Scientist: The target is a eukaryotic peptidylprolyl isomerase, an enzyme that speeds rotation of the peptide bond before proline. What is its site like?

Colleague: It is formed mostly by strands and loops, with aromatic and aliphatic side chains among polar and charged ones. All the structures and binding outcomes we discuss are computed, not measured.

Scientist: Here is the target sequence: MVERETQAEMDRGVTIENRSGGDGKTFPKKGDKVTIHYVGTLLDGTQFDSSRDRNDPFVTEIGVGKVIKGWDEGVPQLSVGERATLVATPDYAYGSRGFPPVIPANSTLKFDVELISIN

The starting design is a helical minibinder of 68 residues: ERITLYNVDEFIQLYKETGLRDDIINLAYALITYAKSLIREADPSDTDLIEYSKMVIKRLEAFIKAIR

Co-folded model of the target and the binder:
């Protein structure tokens, strides 16, 4: 973690950890349709959802406000085939409202994501 | 806490407040996952919980299909 010179990175509501794979060159652009597998967990490790368990990858337009800010800002940083953990602060997820009983108020969420394709 | 705190009206209200259609879908999937876990873990004699959870899943799946 960089502590000083990247003020914008320290102010970001999403961080990317455990990056692996990916072609390193094909990245989503605003408005692209992305196909993603994800496993969502609370900080304590409680899984609240998994597209993998459903065998049903999630498809959405990225960068246009159709998903939480953590995904809109985090997913475009991944290349096709990449796996990573997105860690989204409450403001970049479901905020002070949360979604009880599934997601408590003011929850930081982790998403183990795989960017399967960009179409 | 029971599923009854989350219903289609709350999803519609959140959608109207935020304008984040796909974000509501993610919440609906999360609640479906939770409801399925309640069914799996429920005492088989708690038929009211099981039947309610199945109805919630059906309504959320229809909601997702209508807005995807």
């Amino acid at each position: 973690m960089v502590e000083r010179e990247t003020q914008a990175e320290m102010d970001r509501g999403v961080t990317i950890e455990n990056r692996s794979g990916g072609d390193g060159k094909t990245f989503p652009k605003k408005g692209d349709k992305v196909t993603i597998h994800y496993v969502g967990t609370l900080l304590d490790g409680t899984q609240f959802d998994s597209s993998r368990d459903r065998n049903d990858p999630f498809v959405t337009e990225i960068g246009v406000g159709k998903v939480i800010k953590g995904w809109d800002e985090g997913v475009p940083q991944l290349s096709v085939g990449e796996r990573a953990t997105l860690v989204a602060t409450p403001d970049y997820a479901y905020g002070s409202r949360g979604f009880p009983p599934v997601i408590p108020a003011n929850s930081t969420l982790k998403f183990d994501v795989e960017l399967i394709s960009i179409n | 806490e029971r599923i009854t705190l989350y219903n289609v009206d709350e999803f519609i209200q959140l959608y109207k407040e935020t304008g984040l259609r796909d974000d509501i879908i993610n919440l609906a999937y999360a609640l479906i996952t939770y409801a399925k876990s309640l069914i799996r873990e429920a005492d088989p004699s708690d038929t009211d919980l099981i039947e309610y959870s199945k109805m919630v899943i059906k309504r959320l799946e229809a909601f997702i299909k209508a807005i995807r």

The first candidate changes binder Y to V at position 6, T to L at 33 and Y to I at 34. Does that weaken or strengthen predicted binding?

Colleague: It weakens it greatly. In the starting design, binder Y6 and Y34 rest against target P101, while T33 grazes target F48. The candidate has no reliable pose. Aromatic rings suit proline's surface, so losing them may hurt, but the mutations can't be judged separately here.

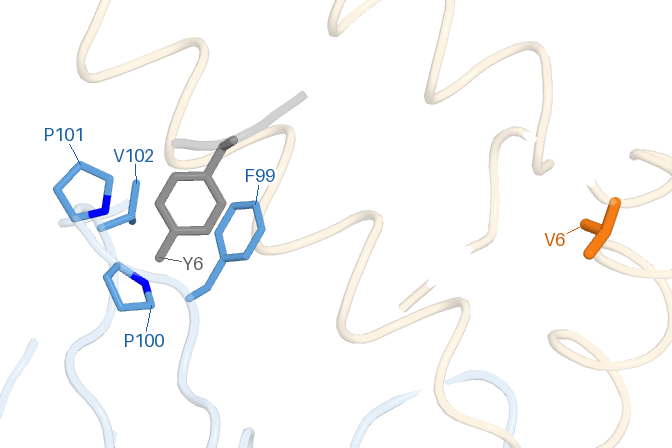
Y to V at position 6, overlaid on the earlier pose near target F99, P100, P101 and V102, with the old side chain gray, the new one orange and target residues blue. Dashes in these pictures mark polar contacts in a single prediction; the text follows the consensus of the predictions, so the two can differ.

Scientist: Tell me plainly whether A to Q at position 30 helps or harms predicted binding.

Colleague: It harms it. Binder A30, on the second helix, fits against target F48, D49 and V102. With glutamine, the binder can't be placed confidently, which suggests too little room for a long polar side chain.

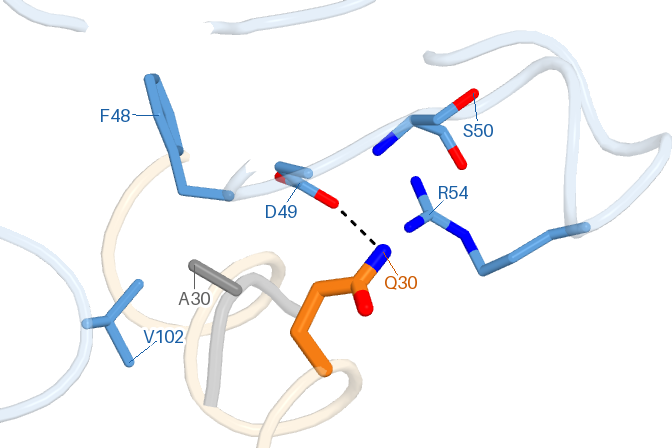
A to Q at position 30, with target F48, D49, R54 and V102.

Scientist: True or false: Y to F at position 6, D to Y at 23 and N to W at 26 would cost some binding.

Colleague: True, predicted binding drops. Binder D23 hydrogen-bonds to target Y94 and the backbone of target K66, N26 lies against target F58, and Y6 meets target P101. The new pose is uncertain. Tryptophan may crowd position 26, though nothing isolates that mutation.

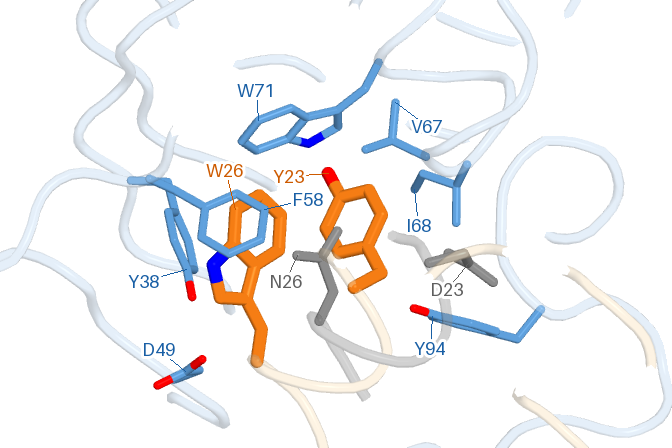
N to W at position 26 and D to Y at 23, with target Y38, F58, W71 and Y94.

Scientist: Do Y to H at position 29 and L to I at 31 weaken or strengthen modelled binding?

Colleague: They weaken it. Binder Y29 leans on target R54, and L31 touches target F99 and V102. No dependable pose emerges afterward. The smaller ring may cover the arginine less well, or isoleucine's branching may suit the helix less.

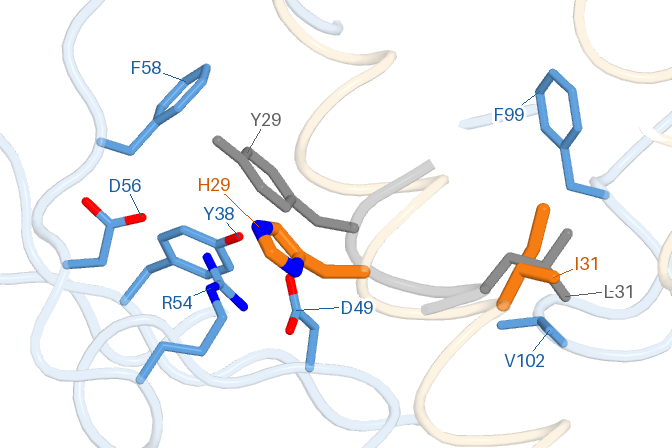
Y to H at position 29 and L to I at 31, with target R54, F99 and V102.

Scientist: Tell me whether L to V at position 14, D to E at 22 and D to P at 23 help or harm.

Colleague: They harm predicted binding badly. Binder L14 only brushes target R97, but D22 hydrogen-bonds to target T60, and both aspartates make backbone hydrogen bonds with target K66. Proline lacks a backbone NH and could disturb that arrangement, although there is no trustworthy pose to confirm it.

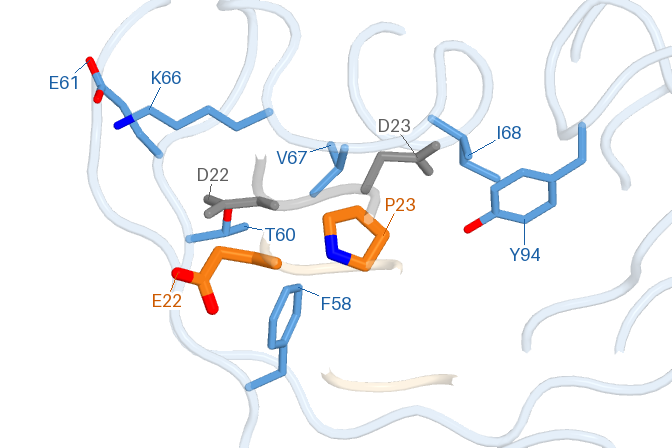
D to E at position 22 and D to P at 23, with target F58, T60, K66 and Y94.

Scientist: True or false: F to L at position 11, D to E at 23 and S to R at 37 would cost binding.

Colleague: False; predicted binding rises greatly, and this replaces the start as the best design so far. Binder L11 keeps the contact with target F99. E23 retains the backbone bond to target K66 and contact with target Y94, but loses the hydrogen bond to that tyrosine and meets target I68 instead of V67. Binder D22 loses its backbone bond, and position 37 has no steady contact either way. The longer glutamate may fit better, but the gain belongs to the whole set.

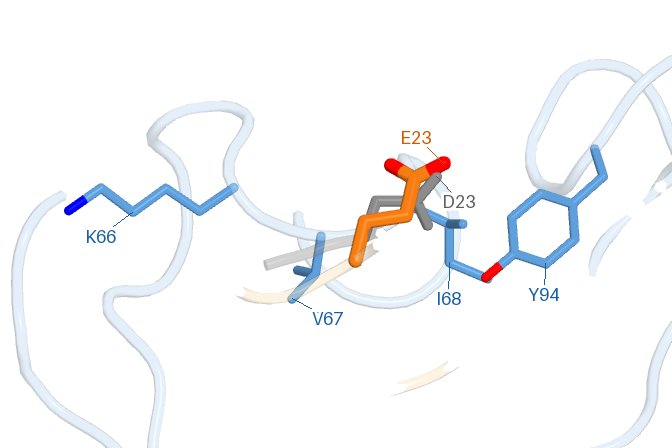
D to E at position 23, with target K66, V67, I68 and Y94.

Scientist: From that design, do E to M at position 1 and D to Y at 22 weaken or strengthen predicted binding?

Colleague: They weaken it. Binder position 1 has no lasting contact before or after. Y22 spreads onto target V59 and E61 but gives up aspartate's hydrogen bond to target T60, while binder L14 loses contact with target F99. The wider contact may not repay those losses.

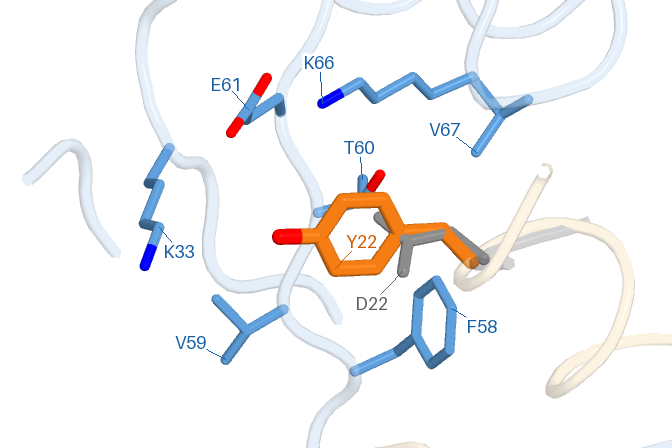
D to Y at position 22, with target F58, V59, T60, E61 and K66.

Scientist: Plainly, does L to W at position 11 help or harm?

Colleague: It harms modelled binding. Binder L11, on the first helix, rests on target F99, whereas tryptophan finds no steady partner. Binder L14 also leaves target F99, and A30 leaves target V102, so the bulky ring probably shifts how the helices sit.

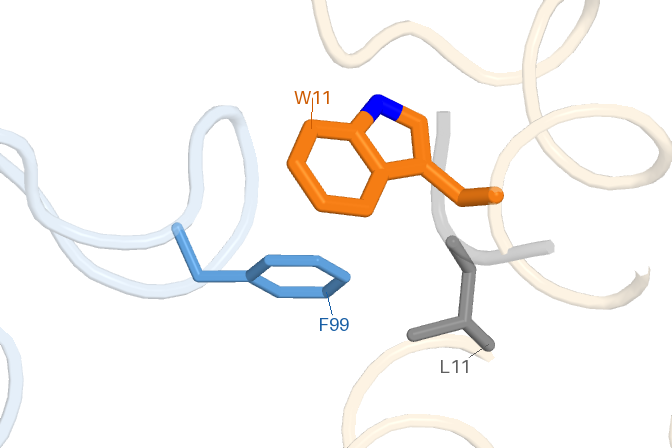
L to W at position 11, with target F99.

Scientist: True or false: E to N at position 1 and N to D at 26 would cost binding.

Colleague: True, and the predicted loss is large. Binder E1 has no stable contact, but in the best design so far N26 hydrogen-bonds to target Y38 and touches target F58. The candidate's placement is unresolved. Aspartate probably suffers from putting a charge among aromatic rings and lacking the amide's hydrogen-bond donor.

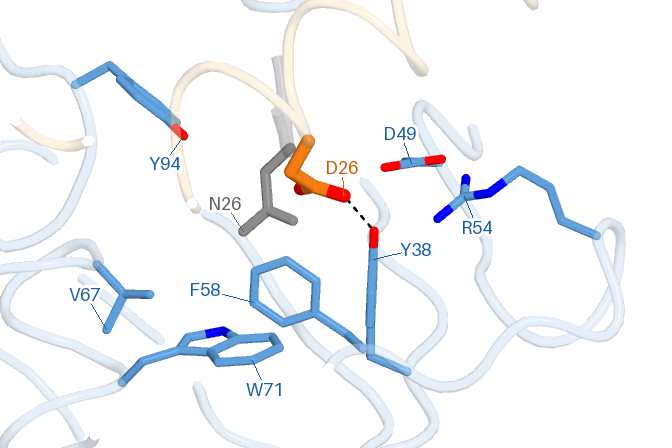
N to D at position 26, with target Y38, D49, F58 and W71.

Scientist: Do D to N at position 22, L to I at 27 and A to G at 30 weaken or strengthen computed binding?

Colleague: They weaken it sharply. Binder D22 bonds to target T60, L27 sits against target Y94 and F99, and A30 meets target F48 and V102. No convincing pose remains. Glycine removes a packing methyl and tends to loosen helices, but any of these mutations could contribute.

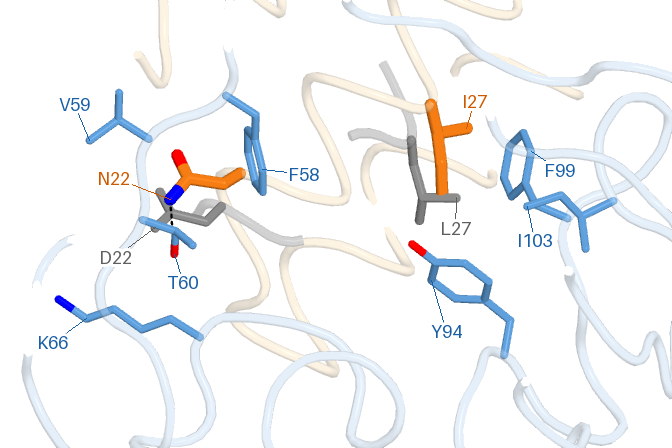
D to N at position 22 and L to I at 27, with target F58, T60, Y94 and F99.

Scientist: Tell me whether I to F at position 25 and L to K at 31 help or harm.

Colleague: They harm predicted binding severely. Binder I25 touches target F58, and L31 lies on target F99 and V102. Without a reliable new pose, I can only infer that phenylalanine crowds its neighbor or that lysine's charge suits the nonpolar patch poorly.

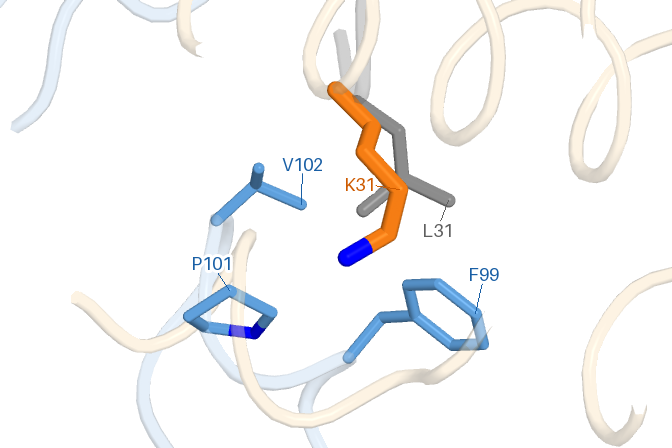
L to K at position 31, overlaid on the earlier pose near target F99, P101 and V102.

Scientist: True or false: N to D at position 7 and E to Y at 10 would cost binding.

Colleague: False; predicted binding is about the same, and neither mutation is kept. Binder position 7 remains peripheral, near target P100 and P101. Y10 settles against target F99, which glutamate only skimmed, but binder L14 loses that same partner and A30 loses target V102. The changes may cancel.

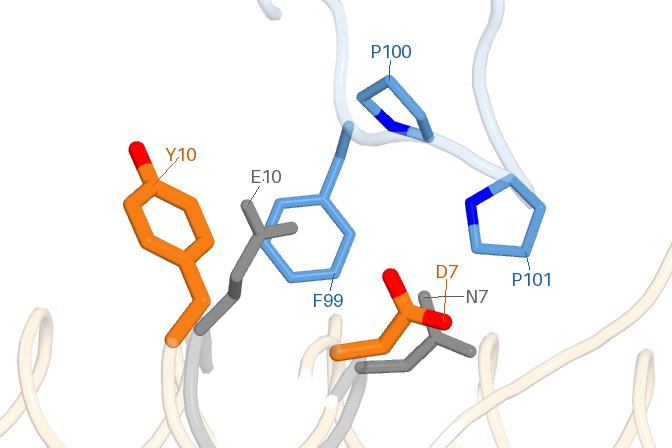
N to D at position 7 and E to Y at 10, with target F99, P100 and P101.

Scientist: Does E to K at position 10 weaken or strengthen predicted binding?

Colleague: Neither; it's steady, and the best design so far stays. Both side chains merely graze target F99, so charge seems to matter little at this edge.

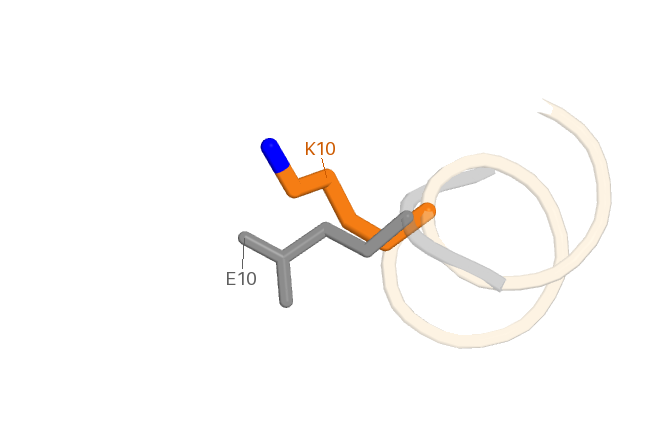
E to K at position 10, with no target residue close enough to draw.

Scientist: Tell me plainly whether T to L at position 33, alone this time, helps or harms.

Colleague: It harms predicted binding greatly. Both side chains contact target F48. Elsewhere, binder I25 loses target F58, while E23 gains a hydrogen bond to target Y94. The larger leucine may nudge the helix, though these contacts hardly explain so large a drop.

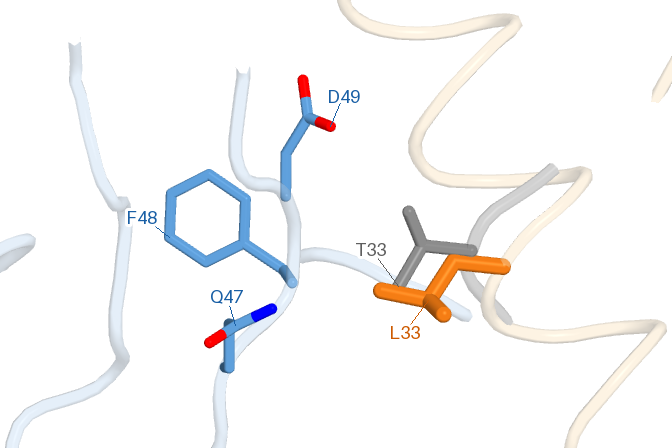
T to L at position 33, with target Q47, F48 and D49.

Scientist: True or false: E to Y at position 23 and L to S at 31 would cost binding.

Colleague: False; it gains predicted binding, and both mutations carry forward. Binder Y23 keeps the backbone bond to target K66 and the contacts with target I68 and Y94. S31 only skims target F99 and V102, where leucine sat firmly, and binder L14, D22 and A30 lose target F99, K66 and F48 respectively. Tyrosine's ring may fill its site well enough to compensate, but the contacts don't establish that. Its appearance in an earlier, weaker candidate shows why grouped mutations need cautious reading.

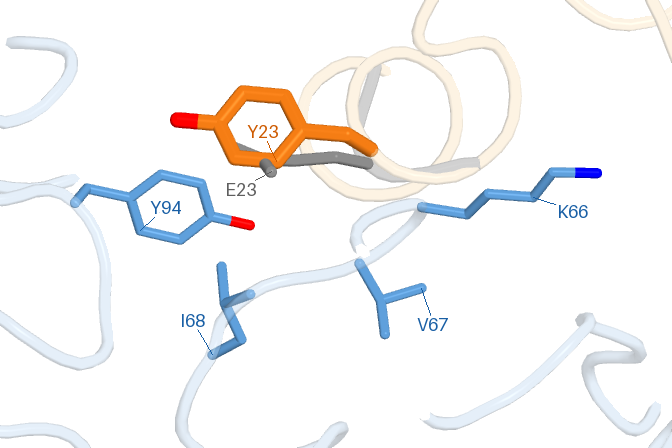
E to Y at position 23, with target K66, V67, I68 and Y94.

Scientist: Does Y to E at position 52 weaken or strengthen modelled binding?

Colleague: It strengthens it, making this the best design so far. Binder position 52, on the third helix, has no steady target contact with either residue. Binder R37, however, gains a hydrogen bond to the backbone of target Q47. The effect is presumably indirect, perhaps through charge or helix packing.

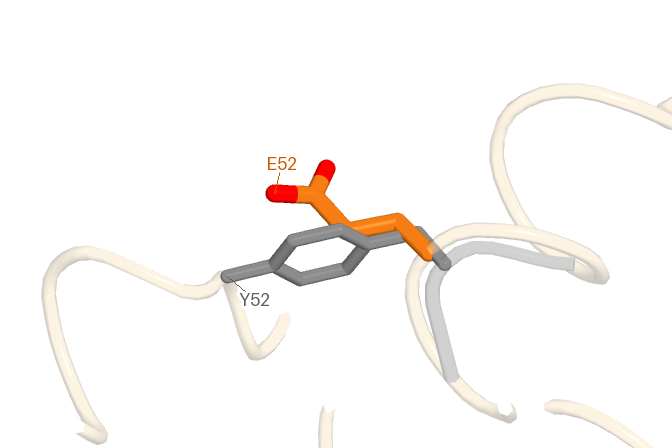
Y to E at position 52, with no target residue near enough to show.

Scientist: Do R to A at position 2, L to I at 11 and L to R at 27 help or harm?

Colleague: They harm predicted binding heavily. Binder R2 just brushes target P101, L11 meets target F99, and L27 nestles against target Y94 and F99. The candidate has no dependable placement. Arginine's bulk and charge in leucine's nonpolar niche are a plausible cause, though not an isolated one.

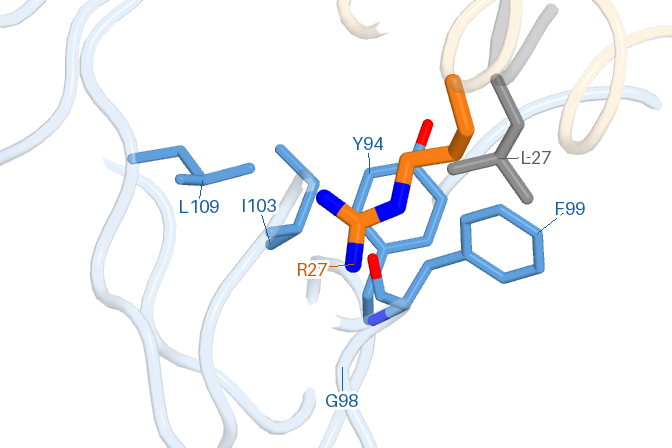
L to R at position 27, overlaid on the earlier pose near target Y94, F99 and I103.

Scientist: True or false: Y to Q at position 29 would cost binding.

Colleague: True, much predicted binding is lost. Binder Y29 lies against target R54, whereas glutamine holds no steady contact, and binder R37 loses its bond to target Q47. A broad aromatic face probably suits arginine's flat charged group, which also fits the earlier result involving the smaller histidine.

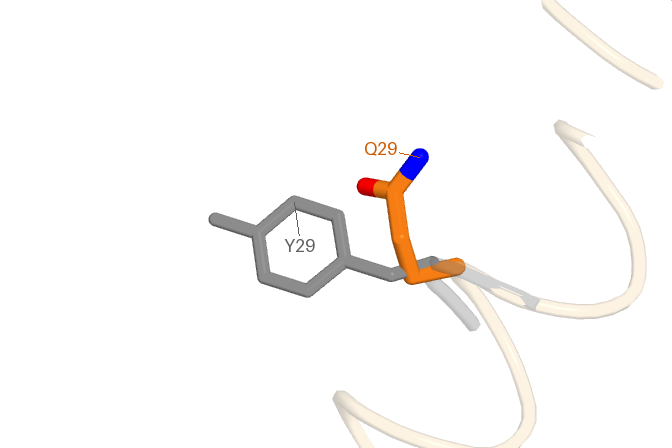
Y to Q at position 29, with the old binder overlaid on the new pose and no target residue close enough to draw.

Scientist: Which design comes out best overall?

Colleague: The one combining F to L at position 11, D to Y at 23, L to S at 31, S to R at 37 and Y to E at 52. It is predicted to bind far better than the start, with a confidently modelled interface.

Its sequence is: ERITLYNVDELIQLYKETGLRDYIINLAYASITYAKRLIREADPSDTDLIEESKMVIKRLEAFIKAIR

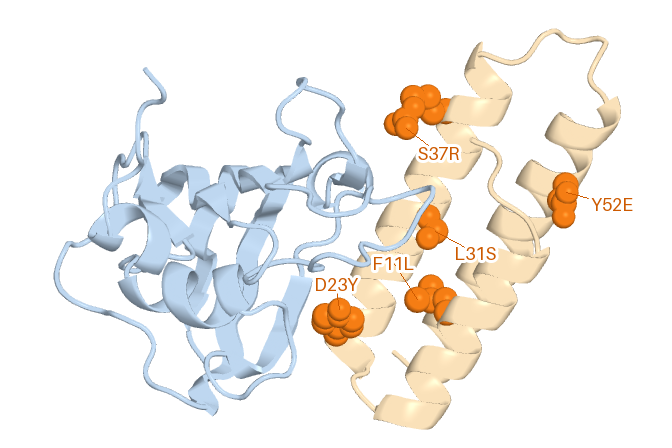
The whole final complex, with the target pale blue, the binder pale orange and side chains that differ from the start as orange spheres.

Scientist: So what does this target want from a binder?

Colleague: The predictions favor an interface carried by the binder's second helix. At one end, D22 hydrogen-bonds to target T60, while Y23 bonds through its backbone to target K66 and covers target V67, I68 and Y94. Binder I25 and a neutral N26 meet target F58, leucines at 11 and 27 meet target F99, and tyrosines at 29 and 34 face target R54 and P101 respectively. Alanine at 30 and threonine at 33 are favored where space seems limited. Binder R37 bonds to the backbone of target Q47, and binder R68 forms a salt bridge with target D56. Serine is acceptable at 31 alongside Y23, and glutamate is favored over tyrosine at 52, off the interface.

The clearest things to avoid in the binder, each predicted to weaken binding on its own, are tryptophan at 11, glutamine at 29 or 30, and leucine at 33. Proline at 23 and charges at 26, 27 or 31 also look unfavorable, though that evidence comes only from combined mutations.